# Tuning a nanobody against a DtxR-type protein

How can one binder suit a surface where acidic side chains lie beside hydrophobic ones? Carboxylates need polar partners when they lose their water, while leucines and isoleucines need close packing. A largely helical site on the HTH dtxR-type domain-containing protein of Streptococcus agalactiae posed this problem for a nanobody.

Target sequence: MHRSFLEENYLEAIYILQQRNESVRSIDVAEYLSVAKSSVNSAVNKLLTQQYITFEDDKIIRMTAEGEKIAEFVYEKHLYLKKLLCKMGIDETEADEIACLLEHILKEDSFKKIKKFVQDKKII

Starting nanobody: QWQLVESGGGLVQAGGSLRLSCTASGFPVSRNVNGWYRQTAGNEREWVAFILTSGLKLYADSVKGRFTISRDNAKNTVYLQMNSLKPEDTAVYYCAAFKKVNGFLIPYWGQGTPVTVSS

Predicted starting complex, target first:
Amino acid sequence: MHRSFLEENYLEAIYILQQRNESVRSIDVAEYLSVAKSSVNSAVNKLLTQQYITFEDDKIIRMTAEGEKIAEFVYEKHLYLKKLLCKMGIDETEADEIACLLEHILKEDSFKKIKKFVQDKKII
Amino acid sequence: QWQLVESGGGLVQAGGSLRLSCTASGFPVSRNVNGWYRQTAGNEREWVAFILTSGLKLYADSVKGRFTISRDNAKNTVYLQMNSLKPEDTAVYYCAAFKKVNGFLIPYWGQGTPVTVSS
Repeated sequence: MHRSFLEENYLEAIYILQQRNESVRSIDVAEYLSVAKSSVNSAVNKLLTQQYITFEDDKIIRMTAEGEKIAEFVYEKHLYLKKLLCKMGIDETEADEIACLLEHILKEDSFKKIKKFVQDKKII
Repeated sequence: QWQLVESGGGLVQAGGSLRLSCTASGFPVSRNVNGWYRQTAGNEREWVAFILTSGLKLYADSVKGRFTISRDNAKNTVYLQMNSLKPEDTAVYYCAAFKKVNGFLIPYWGQGTPVTVSS
């Protein structure tokens, strides 16, 4: 089953919040993304069913190894693509928008080829 | 408060054309990323086209050269011009607008407009 754009956004948001050494709950995700708590609860239930997250103490969200791998990869794609596009002279706002869209579309093998080309040409 | 209303769907013969419209309320289309997605029965929603705040347009390979996304800021409306339609383009088409929050694009959807392309 393919992960949706929205599911990857929630995984990425949880990952980022957890990098800040916070206990992450649904309300923290809702505040961070400026979405209704009911929308977060629906998304979190889907992520639970897919075994990308678990709950600690009923309210604290924990990522599984698989969930973390997905989120880390999506986050890496965002940061790398944005940096690359900015280096190419693309405006920061446009570069960020493109990176946000591509991070959910670009498969791992394709992203690795992009990184290899960029590294071989010493572009960034 | 963000609302999107699609229109322009219908039945069309293969090789024909349709123009879908998506009228927004509660926000200006000019300041947000907008897109079109489509969904066939039993499948997940797939992206078709995006238009960025800059006006840059992106297309899925399956529609490139046949479909055009555009925006009329005065009418607060996003369009999808669909030419050279194929039976494979049969789907429910959804307009999307994306609110940018903390580096994320959060999608808001319309109700969808069905398109049927007969052979």

All structures, and all judgments of stronger or weaker binding, were computed rather than measured. Each design was made from, and compared with, the best so far, called the current lead. Substitutions were always in the nanobody, whose numbering is sequential rather than an antibody scheme.

## L56R and K100H

The first design changed L to R at position 56 in CDR2 and K to H at position 100 in CDR3. L56 had touched target I98, and K100 had formed a salt bridge with target D96. The modeled complex suggested tighter binding, and this design became the current lead.

R56 formed a salt bridge with target E94, while H100 rested against target D96 and hydrogen-bonded to it. Both plausibly suited this acidic stretch, though neither was tested alone.

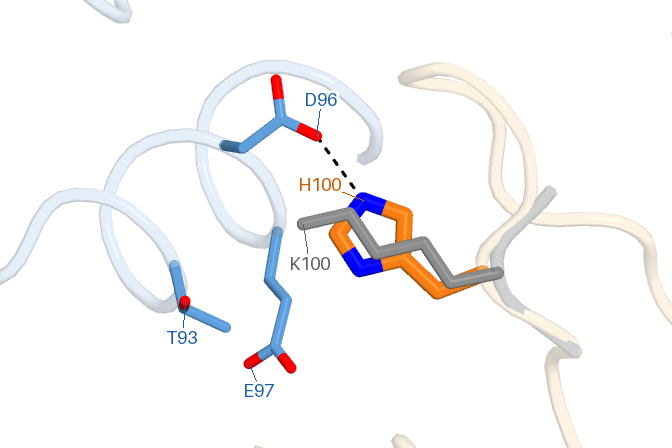
K100H beside target T93, D96 and E97, with the old side chain gray, the new one orange and target residues blue. Only one of the repeated predictions is pictured each time, with dashes for its possible hydrogen bonds; the discussion ignores those that don't recur across predictions.

## S54N and I106R

Next came S to N at position 54 and I to R at position 106. S54 had hydrogen-bonded to target E94, and I106 had touched target L33 and V35. The predicted consequence for complex formation was a large loss.

N54 kept the hydrogen bond. R106 bonded to the backbone of target S34 but left L33, perhaps a poor trade on a hydrophobic patch.

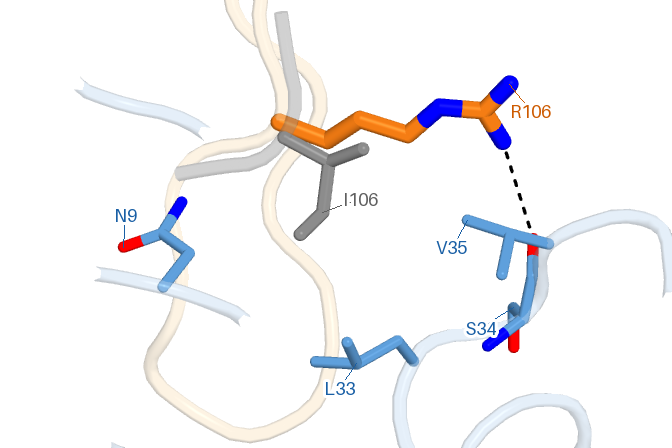
I106R near target L33, S34 and V35.

## F50Y and S54D

Consider F to Y at position 50 and S to D at position 54, whose original side chains met target L101 and E94, respectively. The pair was predicted to hurt binding greatly.

Y50 still touched target L101, but D54 put a negative charge beside target E94, and binder T53 lost its backbone hydrogen bond to target E97. Repulsion probably contributed.

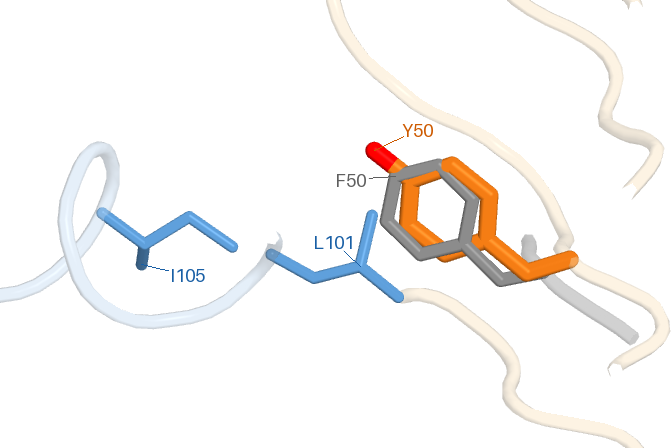
F50Y near target L101 and I105.

## N102H, F104I and L105M

This CDR3 design combined N to H at position 102, F to I at position 104 and L to M at position 105. N102 had bonded to the backbone of target Y32, F104 had covered target N9, E12, A13, I16, Y32 and L33, and L105 had touched target F5, E97, C100 and L101. Modeling suggested tighter binding, and all three substitutions entered the current lead.

H102 preserved the bond to target Y32. I104 gave up target I16 and Y32, while M105 retained target C100 and L101 and a backbone hydrogen bond to N9. These side chains touched less of the target, so the loop may simply have fitted more comfortably.

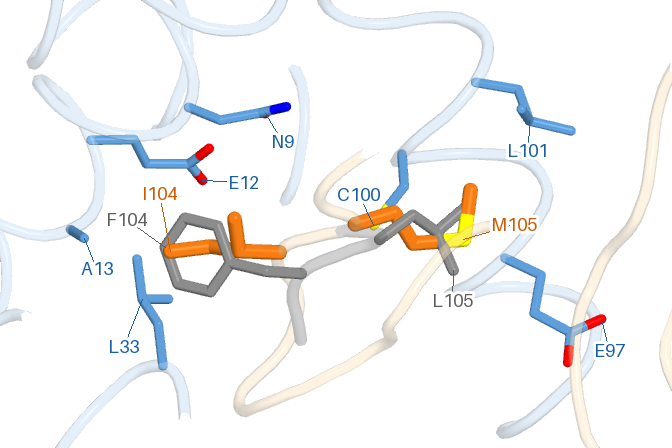
F104I and L105M among target N9, A13, L33, C100 and L101.

## K99E, I104L and I106V

The substitutions were K to E at position 99, I to L at position 104 and I to V at position 106. K99 had bonded to the backbone of target S34, I104 had met target N9, E12, A13 and L33, and I106 had met target L6 and N9. The computed result was a large loss of binding.

E99 lost the hydrogen bond, L104 exchanged target N9 for Y32, and V106 touched only target L33. A carboxylate cannot replace lysine as a hydrogen-bond donor, which may explain part of the cost.

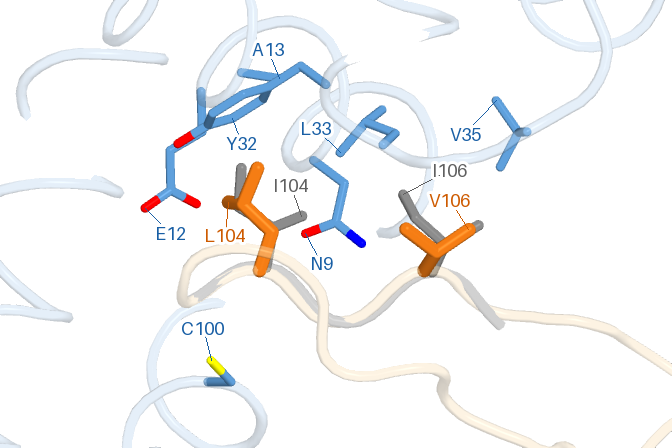
I104L and I106V near target N9, A13, Y32 and L33.

## H100V, H102N and P107I

Take H to V at position 100, H to N at position 102 and P to I at position 107. The histidines had bonded to target D96 and Y32, respectively, and P107 had rested on target L6. The combination was expected to hurt binding badly.

N102 kept its bond and I107 shifted to target F5, but V100 hardly reached D96. Leaving that target carboxylate without its partner was a likely penalty.

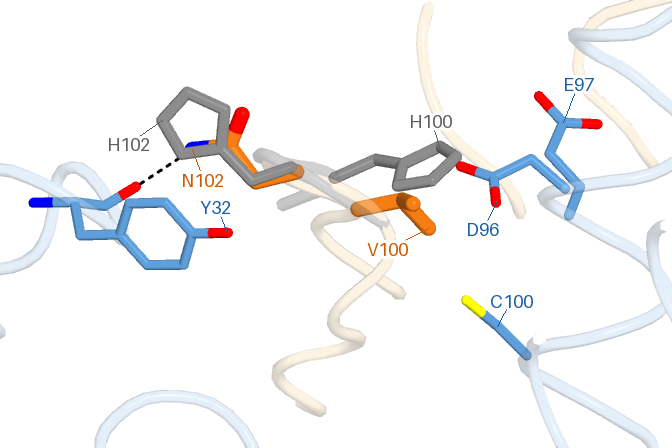
H100V and H102N near target Y32, D96 and E97.

## G103Y and I104M

Here G to Y at position 103 accompanied I to M at position 104. G103 had only grazed the target, while I104 had nestled against target N9, E12, A13 and L33. The modeled complex suggested much looser binding than the current lead's.

Y103 reached target I16, Y75 and H78, and M104 added target Y32. These added contacts did not explain the loss, although the loop may have needed glycine's backbone freedom.

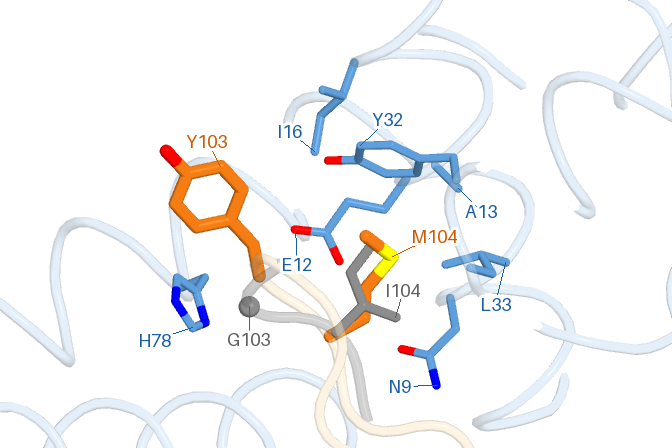
G103Y and I104M near target I16, Y32, L33 and H78.

## T53Q, R56Y and V101Y

This design changed T to Q at position 53, R to Y at position 56 and V to Y at position 101. T53 had hydrogen-bonded to target E97, R56 had paired with target E94, and V101 had touched target L33. The predicted effect on complex formation was a steep loss.

Y101 added target S34, but Q53 and Y56 scarcely met the target's glutamates. Losing those polar interactions probably outweighed the extra packing.

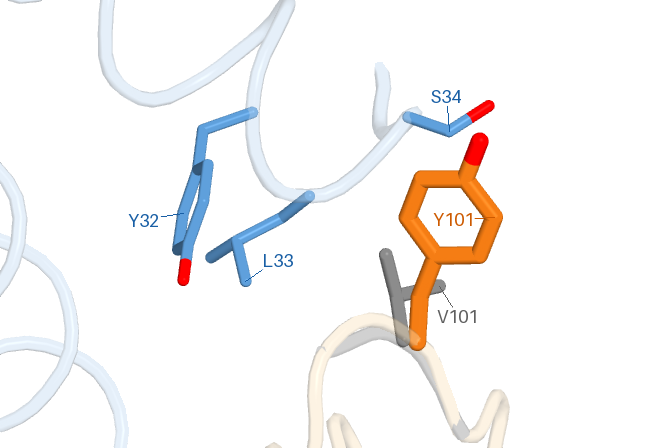
V101Y beside target Y32, L33 and S34.

## G103N and I104Y

Now consider G to N at position 103 and I to Y at position 104. The glycine had skimmed target H78, D96 and C100, and the isoleucine had occupied the patch around target A13. The pair was predicted to hurt binding severely.

N103 made little contact, whereas Y104 hydrogen-bonded to the backbone of target E12 and A13. Binder H100 lost its packing against target D96 and E97, hinting that the added bulk displaced the loop.

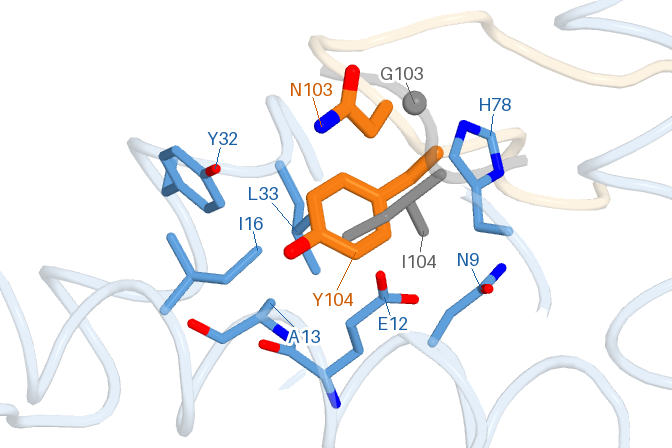
G103N and I104Y near target E12, A13, Y32 and H78.

## T53R and F98L

T to R at position 53 came with F to L at position 98. T53 had bonded to target E97, while F98 had only brushed target L101. The model suggested looser binding.

R53 formed a salt bridge with target E97, and L98 stayed peripheral. Holding a long, flexible arginine in place may have cost more than the charge pair returned, though the leucine could also have mattered.

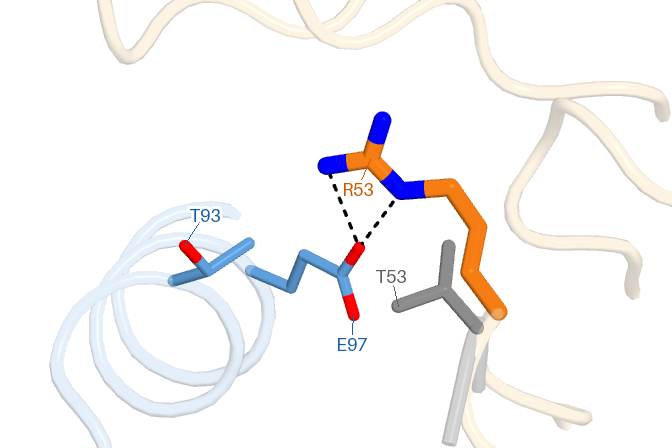
T53R beside target T93 and E97.

## H102N and P107I

This design paired H to N at position 102 with P to I at position 107, replacing residues that met target Y32 and L6, respectively. The computed consequence for binding was a loss.

N102 held on to target Y32, but I107 found no steady partner, and binder I106 left target L6 and N9. Proline may have braced this end of the loop. The earlier design that also carried valine at position 100 fared worse still, which supported a role for binder H100.

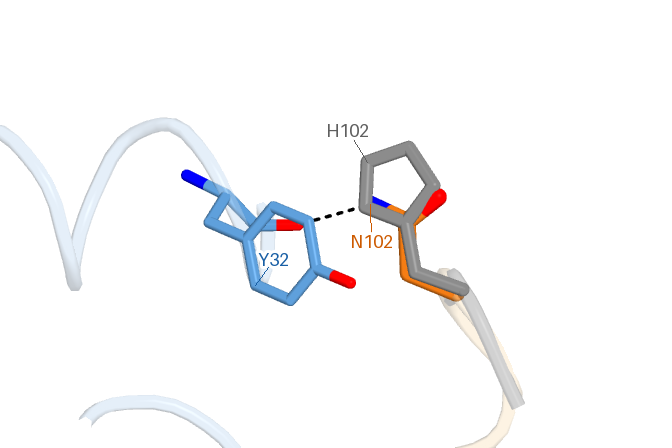
H102N beside target Y32.

## V101Y and I104F

Turn to V to Y at position 101 and I to F at position 104. Both old residues had touched target L33, with I104 also covering target N9, E12 and A13. These substitutions were predicted to hurt binding greatly.

Both rings reached target Y32, and binder H102 lost its hydrogen bond to that residue's backbone. Crowding was a plausible cause.

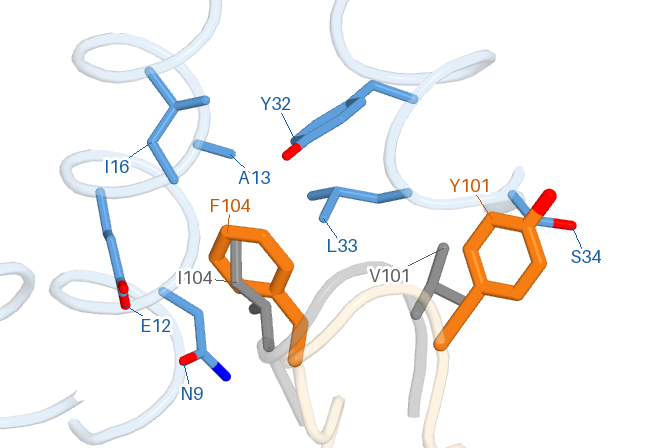
V101Y and I104F around target I16, Y32, L33 and S34.

## H100N and G103H

The next substitutions were H to N at position 100 and G to H at position 103. H100 had bonded to target D96, which G103 had merely approached. The modeled complex pointed to weaker binding.

N100 lost the hydrogen bond and H103 took it over. Supplying that bond from another position apparently did not make up for losing both the original histidine and the glycine.

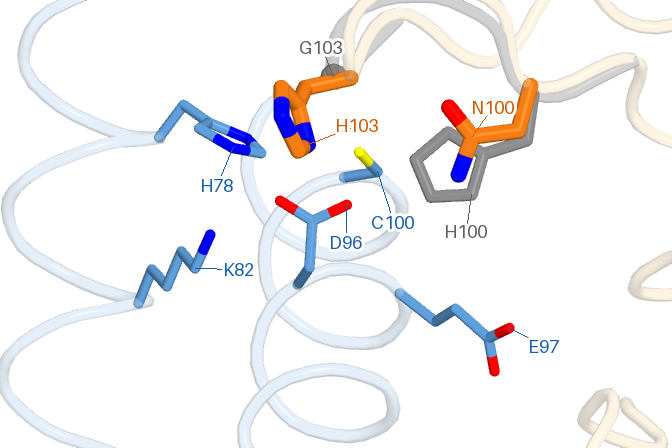
H100N and G103H near target H78, D96 and E97.

## H100T and H102N

This design changed H to T at position 100 and H to N at position 102. H100 had engaged target D96 and E97, and H102 had engaged target Y32. For complex formation, the prediction was a loss.

N102 preserved its contacts, but T100 hardly met target D96. Threonine can donate a hydrogen bond, yet it was probably too short to do so here.

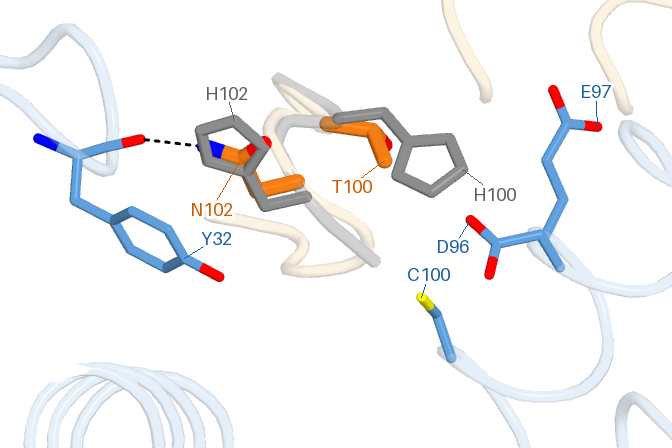
H100T and H102N near target Y32, D96 and E97.

## N34M and F50I

Consider N to M at position 34 in CDR1 and F to I at position 50 in CDR2. N34 had lacked a steady target contact, and F50 had leaned on target L101. The pair was predicted to help binding and joined the current lead.

I50 still touched target L101, and M34 found no lasting partner, so the contacts did not explain the gain.

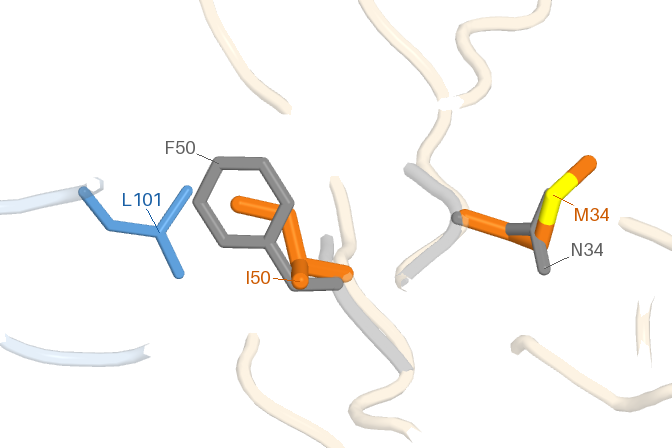
N34M and F50I with target L101.

## L52I, M105S and P107S

This design combined L to I at position 52, M to S at position 105 and P to S at position 107. L52 had touched target E94 and I98, M105 target C100 and L101, and P107 target L6. Modeling suggested looser binding than the current lead's.

I52 lost target I98, S105 lost target L101, and S107 only grazed target L6. Binder S54 and H100 also lost their hydrogen bonds. Reduced hydrophobic packing may have unsettled the polar contacts.

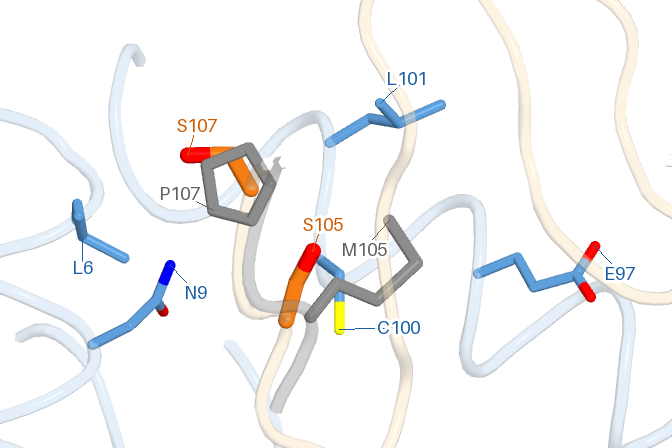
M105S and P107S near target L6, N9, C100 and L101.

## H100K and H102N

H to K at position 100 and H to N at position 102 restored two starting residues. The histidines had bonded to target D96 and Y32, respectively. The computed effect on complex formation was a loss.

K100 regained its salt bridge with target D96, and N102 kept the bond to target Y32. The contacts offered no clear reason, although histidine's rigid ring may have fitted better at either position.

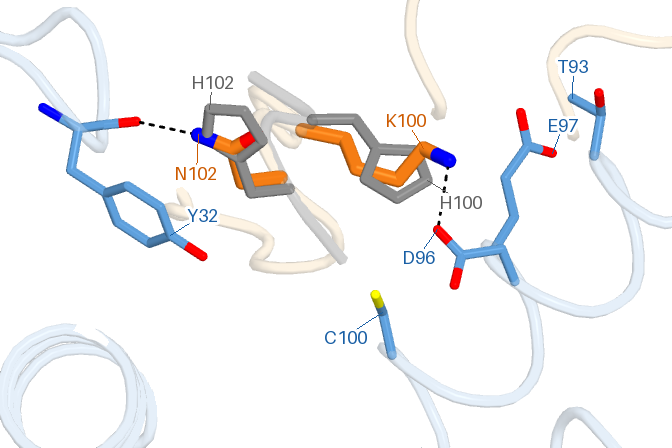
H100K and H102N near target Y32, D96 and E97.

## V33K and H102L

Take V to K at position 33 in CDR1 and H to L at position 102. V33 had rested on target E97, and H102 had bonded to the backbone of target Y32. The pair was predicted to hurt binding greatly.

The complex could not be modeled reliably, so the new contacts and the cause remained uncertain. Leucine's side chain cannot form a hydrogen bond, which was one possible factor.

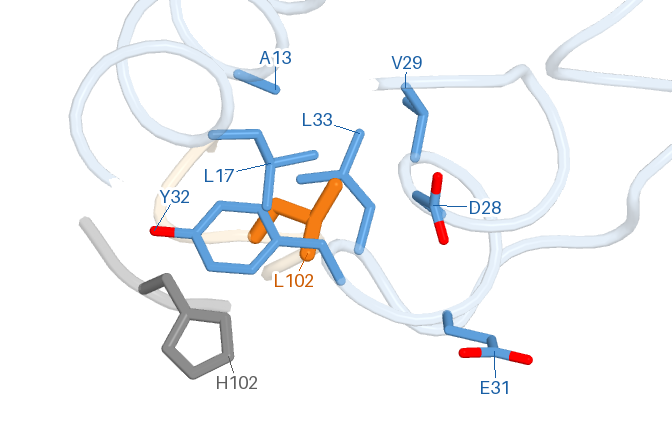
H102L, with the variant laid onto the earlier design's pose, near target E31, Y32 and L33.

## The resulting nanobody

The best design overall was the one that added M34 and I50 to the previously retained R56, H100, H102, I104 and M105. It was predicted to bind far better than the starting nanobody, with a confidently modeled interface.

Final sequence: QWQLVESGGGLVQAGGSLRLSCTASGFPVSRNVMGWYRQTAGNEREWVAIILTSGRKLYADSVKGRFTISRDNAKNTVYLQMNSLKPEDTAVYYCAAFKHVHGIMIPYWGQGTPVTVSS

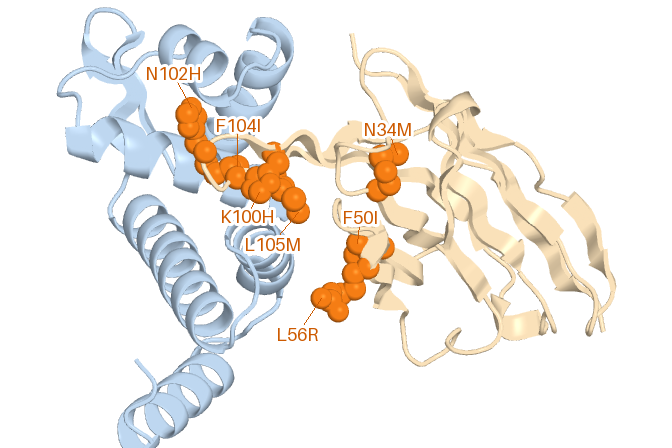
The whole final complex, with the target pale blue, the binder pale orange and side chains that differ from the start as orange spheres.

## What this target wants from a binder

Because substitutions came in groups, preferences at single positions remained inferences. Along the target's acidic stretch, the predictions favored well-placed hydrogen-bond donors: binder T53 for target E97, binder S54 and positively charged R56 for target E94, and binder H100 for target D96. Binder K99 and H102 supplied further bonds to the target backbone at S34 and Y32.

For packing, the predictions favored medium-sized nonpolar side chains. Binder I50, L52 and M105 covered target I98, C100 and L101, while binder V101, I104, I106 and P107 covered the surface formed by target L6, N9, A13 and L33.

The predictions disfavored designs that put acidic residues at binder positions 54 or 99, replaced G103 or P107, shortened positions 100 or 105, or added aromatic bulk at 101 or 104. They favored a snug CDR3 with its polar partners intact over one that simply touched more of the target.